# Side-chain swaps in a nanobody against a STAS/SEC14 domain protein

A binder at this site has to cover exposed hydrophobic side chains while accommodating the polar and charged groups scattered among them. Burying a greasy surface is generally favorable, but stripping water from a polar group costs energy unless a new partner takes its place. The target is a STAS/SEC14 domain-containing protein from Flavobacteriaceae, the site spans helices and loops, and the binder is a nanobody (VHH). All structures and effects on binding are computed rather than measured, so any of them may be mistaken.

Target sequence: MPYTLDHRVLPKYLEVHIKGNIVPGKELKEAMERWSEVAQLCKVKERNLILVFMDLEGRHSTSSKFNLVDTASTYGWQPDYKLSIVVKNEEQYQHLSFTETVMNNLGYEMKLFLSKREAKKWLFD

Starting nanobody: EVQLLESGGGEVQPGGSLRLSCAASGFTSEQISSSWYRQAPGKQREWVSVIFANGLTFYAESVKGRFTISRDNAKNTLYLQMSSLRAEDTAVYYCAKVVMYRIGGRKVLIIYWGQGTLVTVKP

Modelled complex:
């Protein structure tokens, strides 16, 4: 069961919707593809503010999460991107909290939210 | 010129130990993270461990409790102490560093890779 990625280009930001499943054995590859696609959209559409609604079922290994974030520069992720992610529930929030920590330690700007309103408020602050 | 040079690889019995070193030179900008990766034949390169500038460390689940990352800032050298080695640890081990540059007031992050050192754990 793959995932879908849809986007909408708005005057000040890129809105992205990701829904589906994390496929065992393909976690890192598919994650790199998703975030590479977002980075390319940011480049082509000239947007640095990104709001993502994320609803992925399943889990990444710690190794996959680190590889994805530590090598982010290789698939075009820029430090001036500001990434606000709205997750479906507390479980998904906890699943991604480790990634948030690593991203911030690398100097990337990322924050997780349960609320669209708070996510947009932070993104434009 | 930025260089990363791994050493300390070799053959070892199962259950044995090795210490890998990565000597860094030519870095004039802020080093954000230092990592070990490995790549077995026919497999994708996988992350093993990281140490951040603030000293925070993390490990892949497959090596947690068996491997220890450390560094000597005075020598600009990264280490990976490996113990309780298993056949599945056989791989070429790479060090990597993420460095932040400021170019025209913008932050740019670049990852640098070493050439690798082979670790072989005998069957």
């Amino acid at each position: 069961m793959p995932y879908t990625l849809d986007h909408r280009v708005l005057p000040k930001y890129l809105e992205v919707h990701i829904k589906g499943n994390i496929v065992p054995g393909k976690e890192l590859k598919e994650a790199m593809e998703r975030w590479s696609e977002v980075a390319q959209l940011c480049k082509v559409k000239e947007r640095n503010l990104i709001l993502v609604f994320m609803d992925l079922e399943g889990r990444h290994s710690t190794s996959s999460k680190f590889n994805l974030v530590d090598t982010a520069s290789t698939y075009g992720w820029q430090p001036d991107y500001k990434l606000s992610i709205v997750v479906k529930n507390e479980e998904q929030y906890q699943h991604l909290s480790f990634t948030e920590t690593v991203m911030n330690n690398l100097g990337y700007e990322m924050k997780l939210f349960l609320s669209k309103r708070e996510a947009k408020k932070w993104l434009f602050d | 010129e930025v260089q990363l040079l791994e050493s300390g690889g070799g053959e070892v019995q199962p259950g044995g130990s090795l210490r890998l070193s990565c000597a860094a030179s030519g870095f004039t900008s802020e080093q954000i993270s230092s990592s070990w990766y490995r790549q077995a034949p026919g497999k994708q390169r996988e992350w093993v461990s990281v140490i951040f500038a603030n000293g925070l460390t993390f490990y892949a689940e497959s090596v947690k409790g068996r491997f220890t990352i450390s560094r000597d800032n005075a020598k600009n050298t990264l280490y990976l102490q490996m113990s309780s080695l298993r056949a599945e640890d056989t791989a070429v081990y790479y060090c990597a560093k993420v460095v932040m540059y400021r170019i025209g007031g913008r932050k740019v992050l670049i990852i640098y890779w070493g050439q690798g050192t082979l670790v072989t754990v005998k069957p």

Residues are numbered sequentially along each chain, not by an antibody scheme. In the starting model, the nanobody's framework Trp47 and CDR2 Val50 lie against target Phe66, while framework Tyr37 hydrogen-bonds to target Asp70. Other CDR1 and CDR2 residues cover the helical surface from target Phe98 to Leu106, and CDR3 reaches the loop residues Pro79 and Tyr108 of the target. Each mutant is made from, and compared with, the current lead, meaning the best design so far.

## Ser33→Arg

The Ser33→Arg swap in CDR1 is predicted to diminish binding, and the starting design remains the current lead. The serine only grazes target Asp70 and Leu106. Arginine could in principle pair with the aspartate, but the model finds no reliable placement for this mutant. The long side chain may simply lack room here.

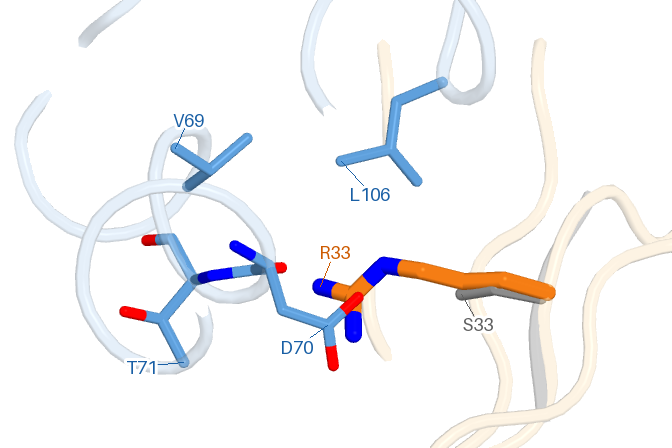
Ser33→Arg is overlaid on the earlier design's pose, with the old side chain in gray, the new one in orange, and target Val69, Asp70, Thr71 and Leu106 in blue. In every panel, a dashed line is a polar contact in that particular model; the text follows the consensus of the predictions, so the two can differ.

## Phe58→Asp

With Phe58→Asp in CDR2, the nanobody is expected to be a much weaker binder, so the swap is dropped. The original ring rests against target Phe98, whereas the mutant's binding geometry is uncertain. Aspartate probably imposes a double cost, removing a hydrophobic contact and bringing a strongly hydrated charge to a nonpolar surface.

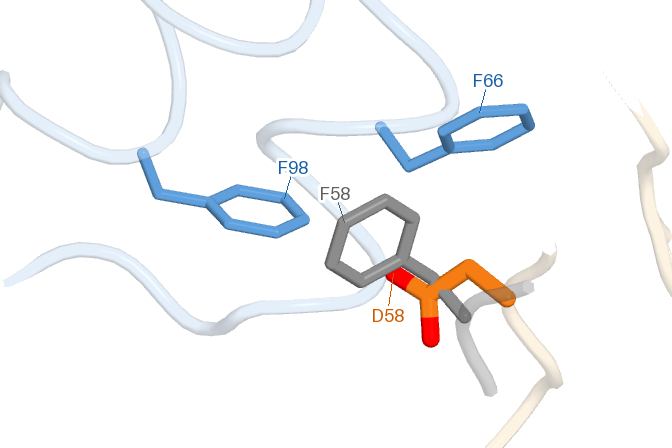
Phe58→Asp is shown with target Phe66 and Phe98.

## Leu109→Gly

The CDR3 mutant Leu109→Gly is less likely to bind, by the model, and is not kept. Leucine sits against target Pro79 and Tyr108, and without it the complex cannot be modelled with confidence. Glycine has no side chain to cover those rings, and its flexibility may also loosen CDR3.

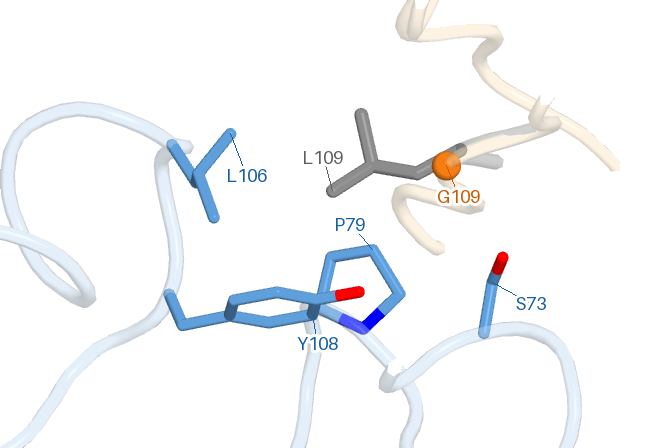
Leu109→Gly is superimposed on the earlier design's pose, beside target Ser73, Pro79, Leu106 and Tyr108.

## Ile32→Leu

Ile32→Leu in CDR1 is predicted to boost binding, and this mutant becomes the current lead. Both isomers contact target Leu106, but leucine branches farther from the backbone and may fit that surface more comfortably. Elsewhere, the nanobody's framework Glu61 now touches target Ser61 and Thr62 and hydrogen-bonds to the backbone of the latter. The benefit could therefore come from local fit or from a small change in how the whole nanobody sits.

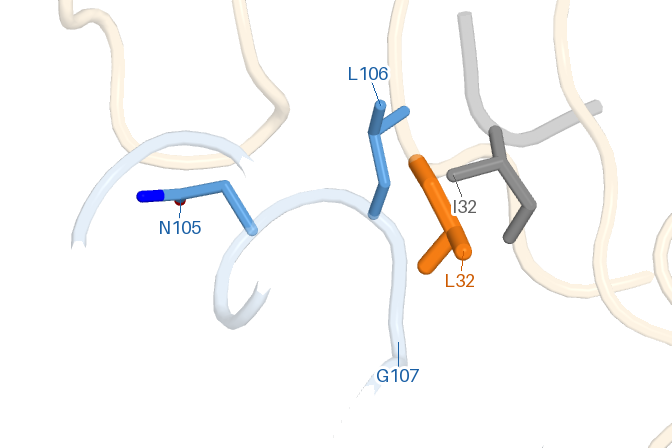
Ile32→Leu appears with target Asn105, Leu106 and Gly107.

## Leu109→Glu

Leu109→Glu in CDR3 leaves predicted binding about the same, and the current lead keeps leucine. Glutamate still lies against target Pro79 and Tyr108, adds a hydrogen bond to that tyrosine, and bonds through its backbone to target Ser73. Nanobody Ser33 and Ser35 gain hydrogen bonds to target Asp70, and nanobody Tyr37 meets target Asn67, but the contacts of nanobody Glu61 disappear. Gains and losses may cancel, particularly as new hydrogen bonds largely replace ones made with water.

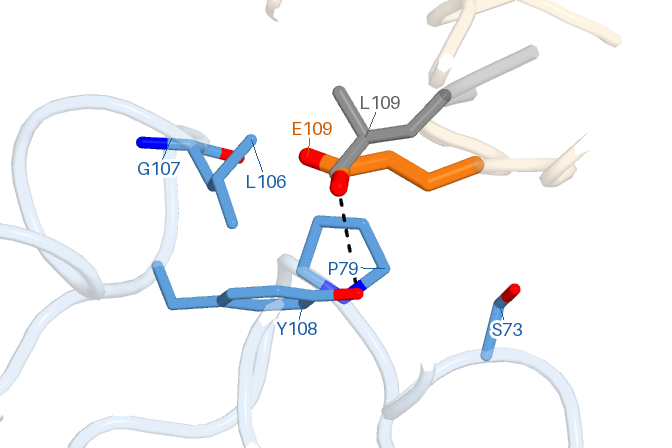
Leu109→Glu is drawn among target Ser73, Pro79, Leu106, Gly107 and Tyr108.

## Asn54→Leu

A weaker binder is expected from Asn54→Leu in CDR2, so asparagine stays. Its amide hydrogen-bonds to target Asn105, whereas leucine finds no lasting contact with the target. Nanobody Glu61 also loses its hold on target Ser61 and Thr62. The two side chains are similar in size, which suggests that polarity is what matters at this position.

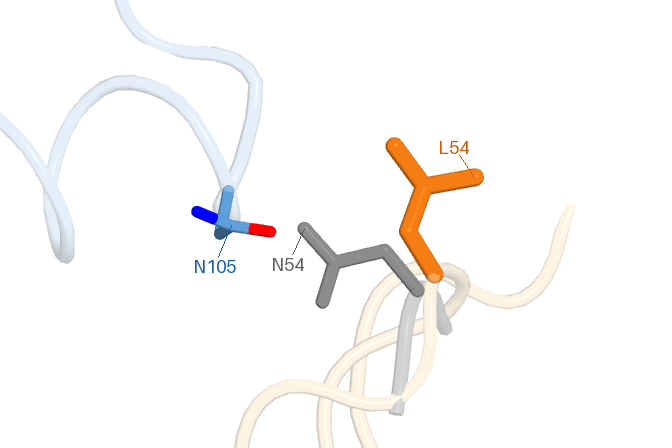
Asn54→Leu is shown next to target Asn105.

## Phe58→Ile

By the model, the CDR2 mutant Phe58→Ile is about as likely to bind as the current lead, which is retained. In that lead, phenylalanine contacts target Phe98 and Thr101, while isoleucine keeps only the contact with Phe98. Taken with the aspartate mutant, this suggests that the position needs hydrophobic bulk against target Phe98, though not necessarily an aromatic ring.

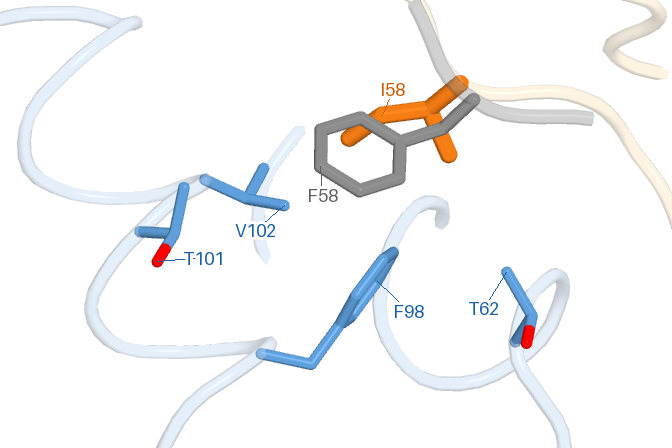
Phe58→Ile appears with target Thr62, Phe98, Thr101 and Val102.

## Gln31→Ile

Gln31→Ile in CDR1 has no appreciable effect on predicted binding and is not carried forward. Neither side chain engages the target consistently. Added hydrophobicity presumably earns nothing where there is no target surface to cover.

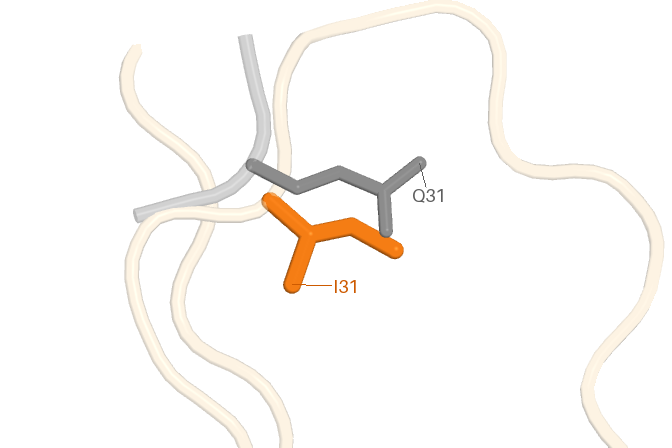
Gln31→Ile is shown with no target residue near enough to be drawn.

## Leu109→Phe

The Leu109→Phe swap in CDR3 is predicted to diminish binding and is set aside. Phenylalanine retains leucine's contacts with target Pro79 and Tyr108 and also reaches target Gly107, so the contacts alone do not explain the result. Since glycine also fares poorly and glutamate is tolerated, the position may prefer a medium-sized, adaptable side chain to a large, rigid ring.

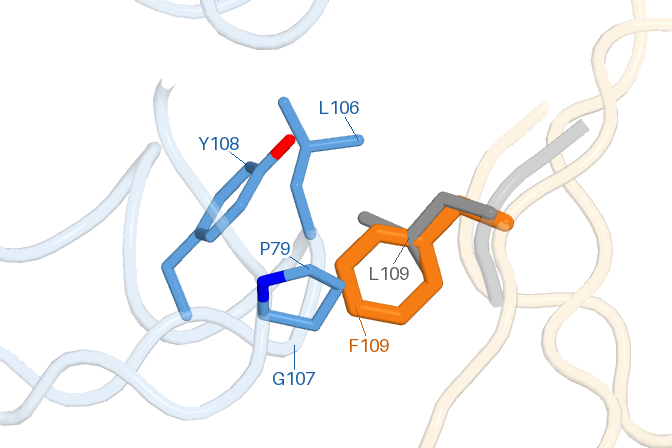
Leu109→Phe is drawn with target Pro79, Leu106, Gly107 and Tyr108.

## Ser33→Ala

The CDR1 mutant Ser33→Ala is expected to be a stronger binder and takes over as the current lead, with Leu32 retained. Serine and alanine both merely brush target Leu106, so no new contact accounts for the gain. One possibility is that the serine hydroxyl is partly buried without a good partner. A preference for a small, nonpolar residue would also fit the arginine result.

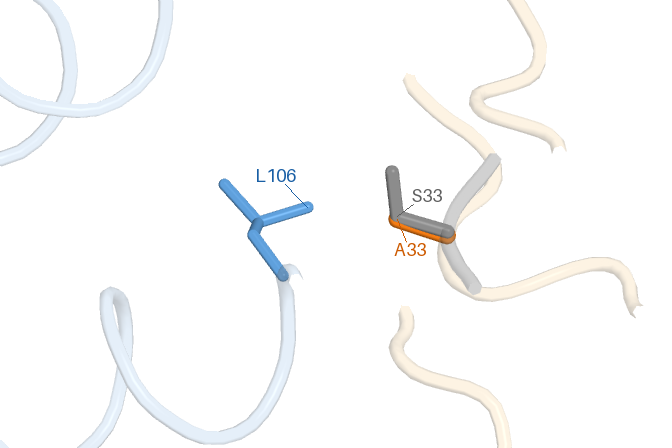
Ser33→Ala is shown beside target Leu106.

## Lys107→Phe

Lys107→Phe in CDR3 makes the nanobody far less likely to bind, by the model, and lysine is kept. In the current lead, lysine lies along target Pro79 and hydrogen-bonds to the backbone of target Gly107. Phenylalanine preserves the proline contact but loses the hydrogen bond, and nanobody Leu109 no longer reaches that proline. The ring appears both to remove a polar anchor and to disturb nearby packing.

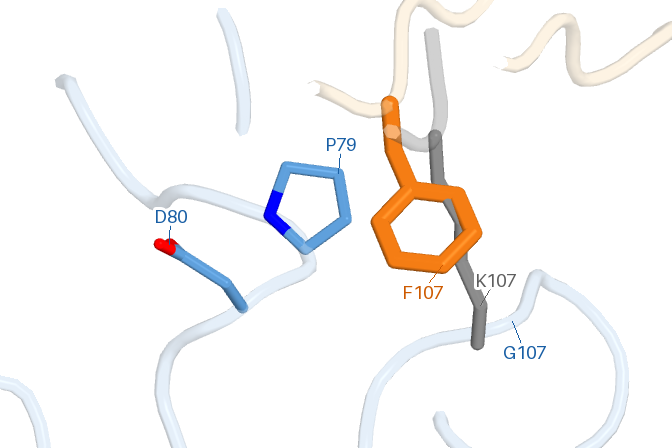
Lys107→Phe appears with target Pro79, Asp80 and Gly107.

## Lys107→Asp

At the same CDR3 position, Lys107→Asp is predicted to diminish binding sharply, leaving the current lead in place. Where lysine engages target Pro79 and Gly107, this mutant yields no trustworthy arrangement to inspect. Aspartate is shorter, its carboxylate cannot donate a hydrogen bond, and it may be repelled by nearby target Asp80. Both swaps here point toward a long, positively charged donor.

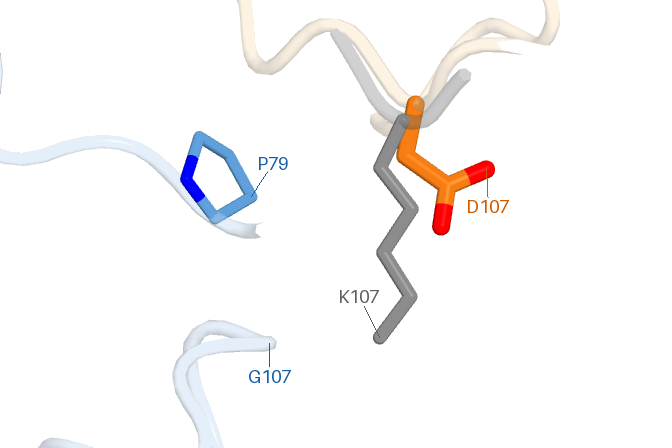
Lys107→Asp is placed on the earlier design's pose, with target Pro79 and Gly107.

## Ile111→Lys

With Ile111→Lys in CDR3, the nanobody is expected to be a much stronger binder, and the swap joins Leu32 and Ala33 in the current lead. Isoleucine makes only glancing contact with target Asp70, whereas lysine forms a salt bridge with it. The likely benefit is that a carboxylate at the interface gains a countercharge in place of a hydrocarbon neighbor. Placement seems to matter, since arginine at nanobody position 33, near the same aspartate, is unfavorable.

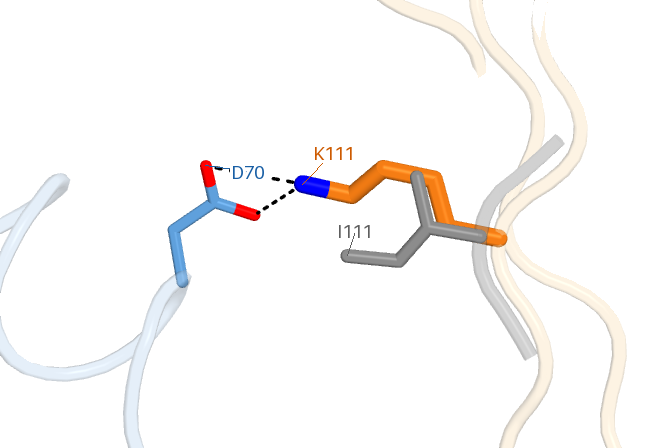
Ile111→Lys is shown with target Asp70.

## Leu56→Gly

Predicted binding is essentially unchanged by Leu56→Gly in CDR2, and the swap is not adopted. Leucine skims target Thr101 and Asn105, while glycine makes no persistent contact. Losing the whole side chain with so little effect suggests that these marginal contacts contribute little.

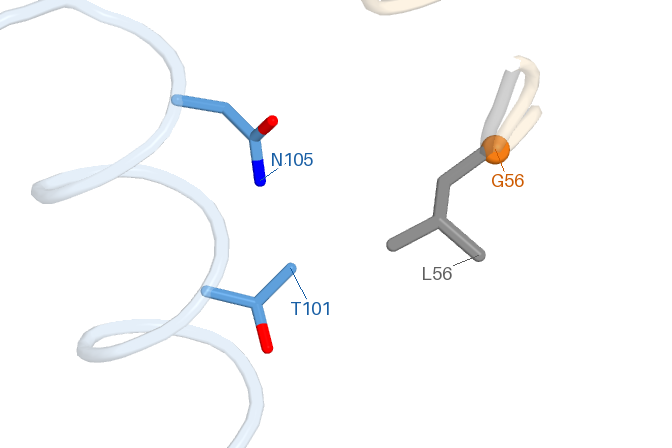
Leu56→Gly is drawn beside target Thr101 and Asn105.

## Met100→Leu

The CDR3 mutant Met100→Leu is expected to bind about as well as the current lead, which keeps methionine. Neither residue is in sustained contact with the target. Exchanging similar hydrophobic side chains away from the contact surface probably leaves the loop much as it is.

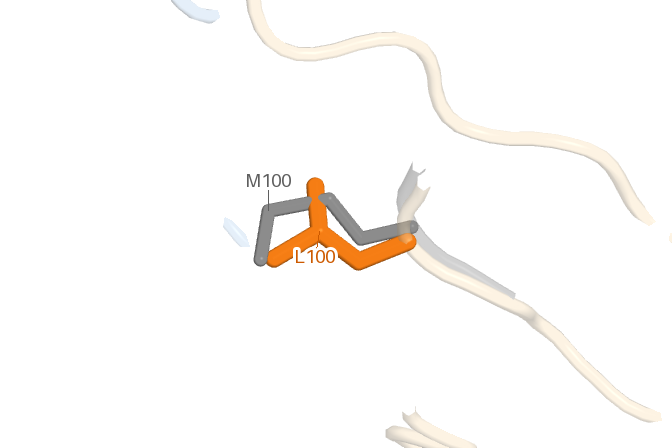
Met100→Leu is shown without target residues, as none lies close enough to be drawn.

## Phe52→Tyr

Phe52→Tyr in CDR2 gives a nanobody that is less likely to bind, by the model, so phenylalanine stays. Either ring rests on target Val102, Asn105 and Leu106. Elsewhere in the mutant, however, nanobody Glu61 loses its hydrogen bond to target Ser61, and nanobody Leu109 parts from target Pro79. The added hydroxyl may be awkward to bury on this largely nonpolar patch, shifting the nanobody enough to disrupt other contacts.

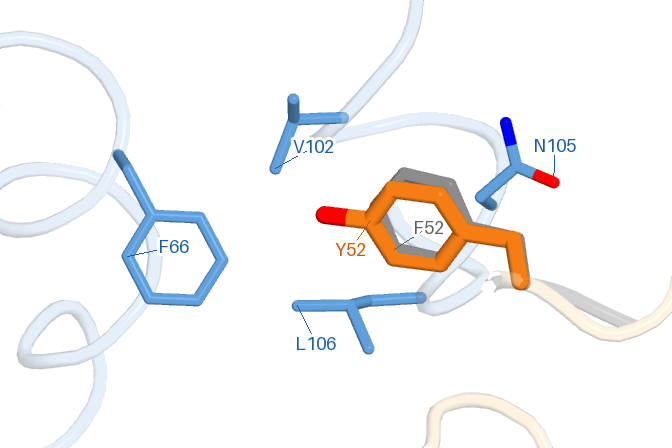
Phe52→Tyr appears with target Phe66, Val102, Asn105 and Leu106.

## Ile32→Leu/Ser33→Ala/Ile111→Lys

The best design overall carries Ile32→Leu/Ser33→Ala/Ile111→Lys. It is expected to be a much stronger binder than the starting nanobody, and its interface is modelled with confidence.

Final nanobody: EVQLLESGGGEVQPGGSLRLSCAASGFTSEQLASSWYRQAPGKQREWVSVIFANGLTFYAESVKGRFTISRDNAKNTLYLQMSSLRAEDTAVYYCAKVVMYRIGGRKVLIKYWGQGTLVTVKP

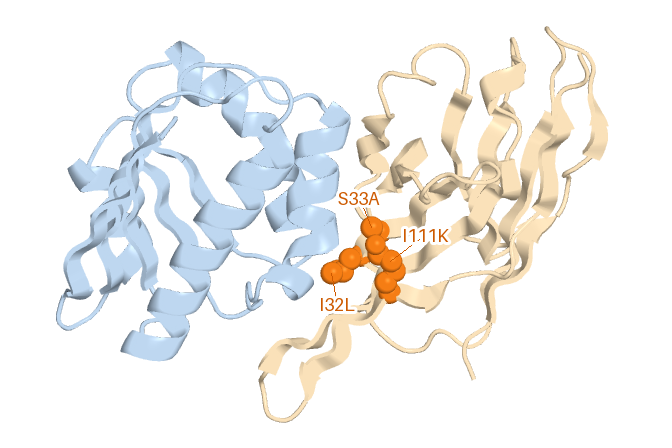
The whole final complex is shown with the target in pale blue, the nanobody in pale orange, and the side chains that differ from the start as orange spheres.

## What the predictions favor at this site

The predictions favor hydrophobic cover for the target's helices. Nanobody Phe52 lies over target Val102, Asn105 and Leu106, and nanobody Leu32 and Val98 also meet that leucine. Alanine is the preferred residue of those tried at nanobody position 33, and either phenylalanine or isoleucine at position 58 serves against target Phe98. Nanobody Trp47 and Val50 cover target Phe66, although they, like Val98, are not tested by any swap.

Around this surface, the model favors polar groups with specific partners. Nanobody Lys111 pairs with target Asp70, nanobody Lys107 bonds to the backbone of target Gly107, and nanobody Asn54 bonds to target Asn105. Framework Tyr37 and Glu61, also untested, add hydrogen bonds to target Asp70 and to the target's Ser61 to Ser63 stretch, respectively. Nanobody position 109 suits a medium-sized side chain, leucine or glutamate, that can lie against target Pro79 and Tyr108.

The swaps the predictions disfavor most are aspartate at nanobody position 58 and either phenylalanine or aspartate at 107. Also to be avoided are arginine at 33, tyrosine at 52, leucine at 54, and glycine or phenylalanine at 109. The swaps tried at 31, 56 and 100 make little difference, so predicted binding depends mainly on matching size, polarity and charge at the positions that face the target.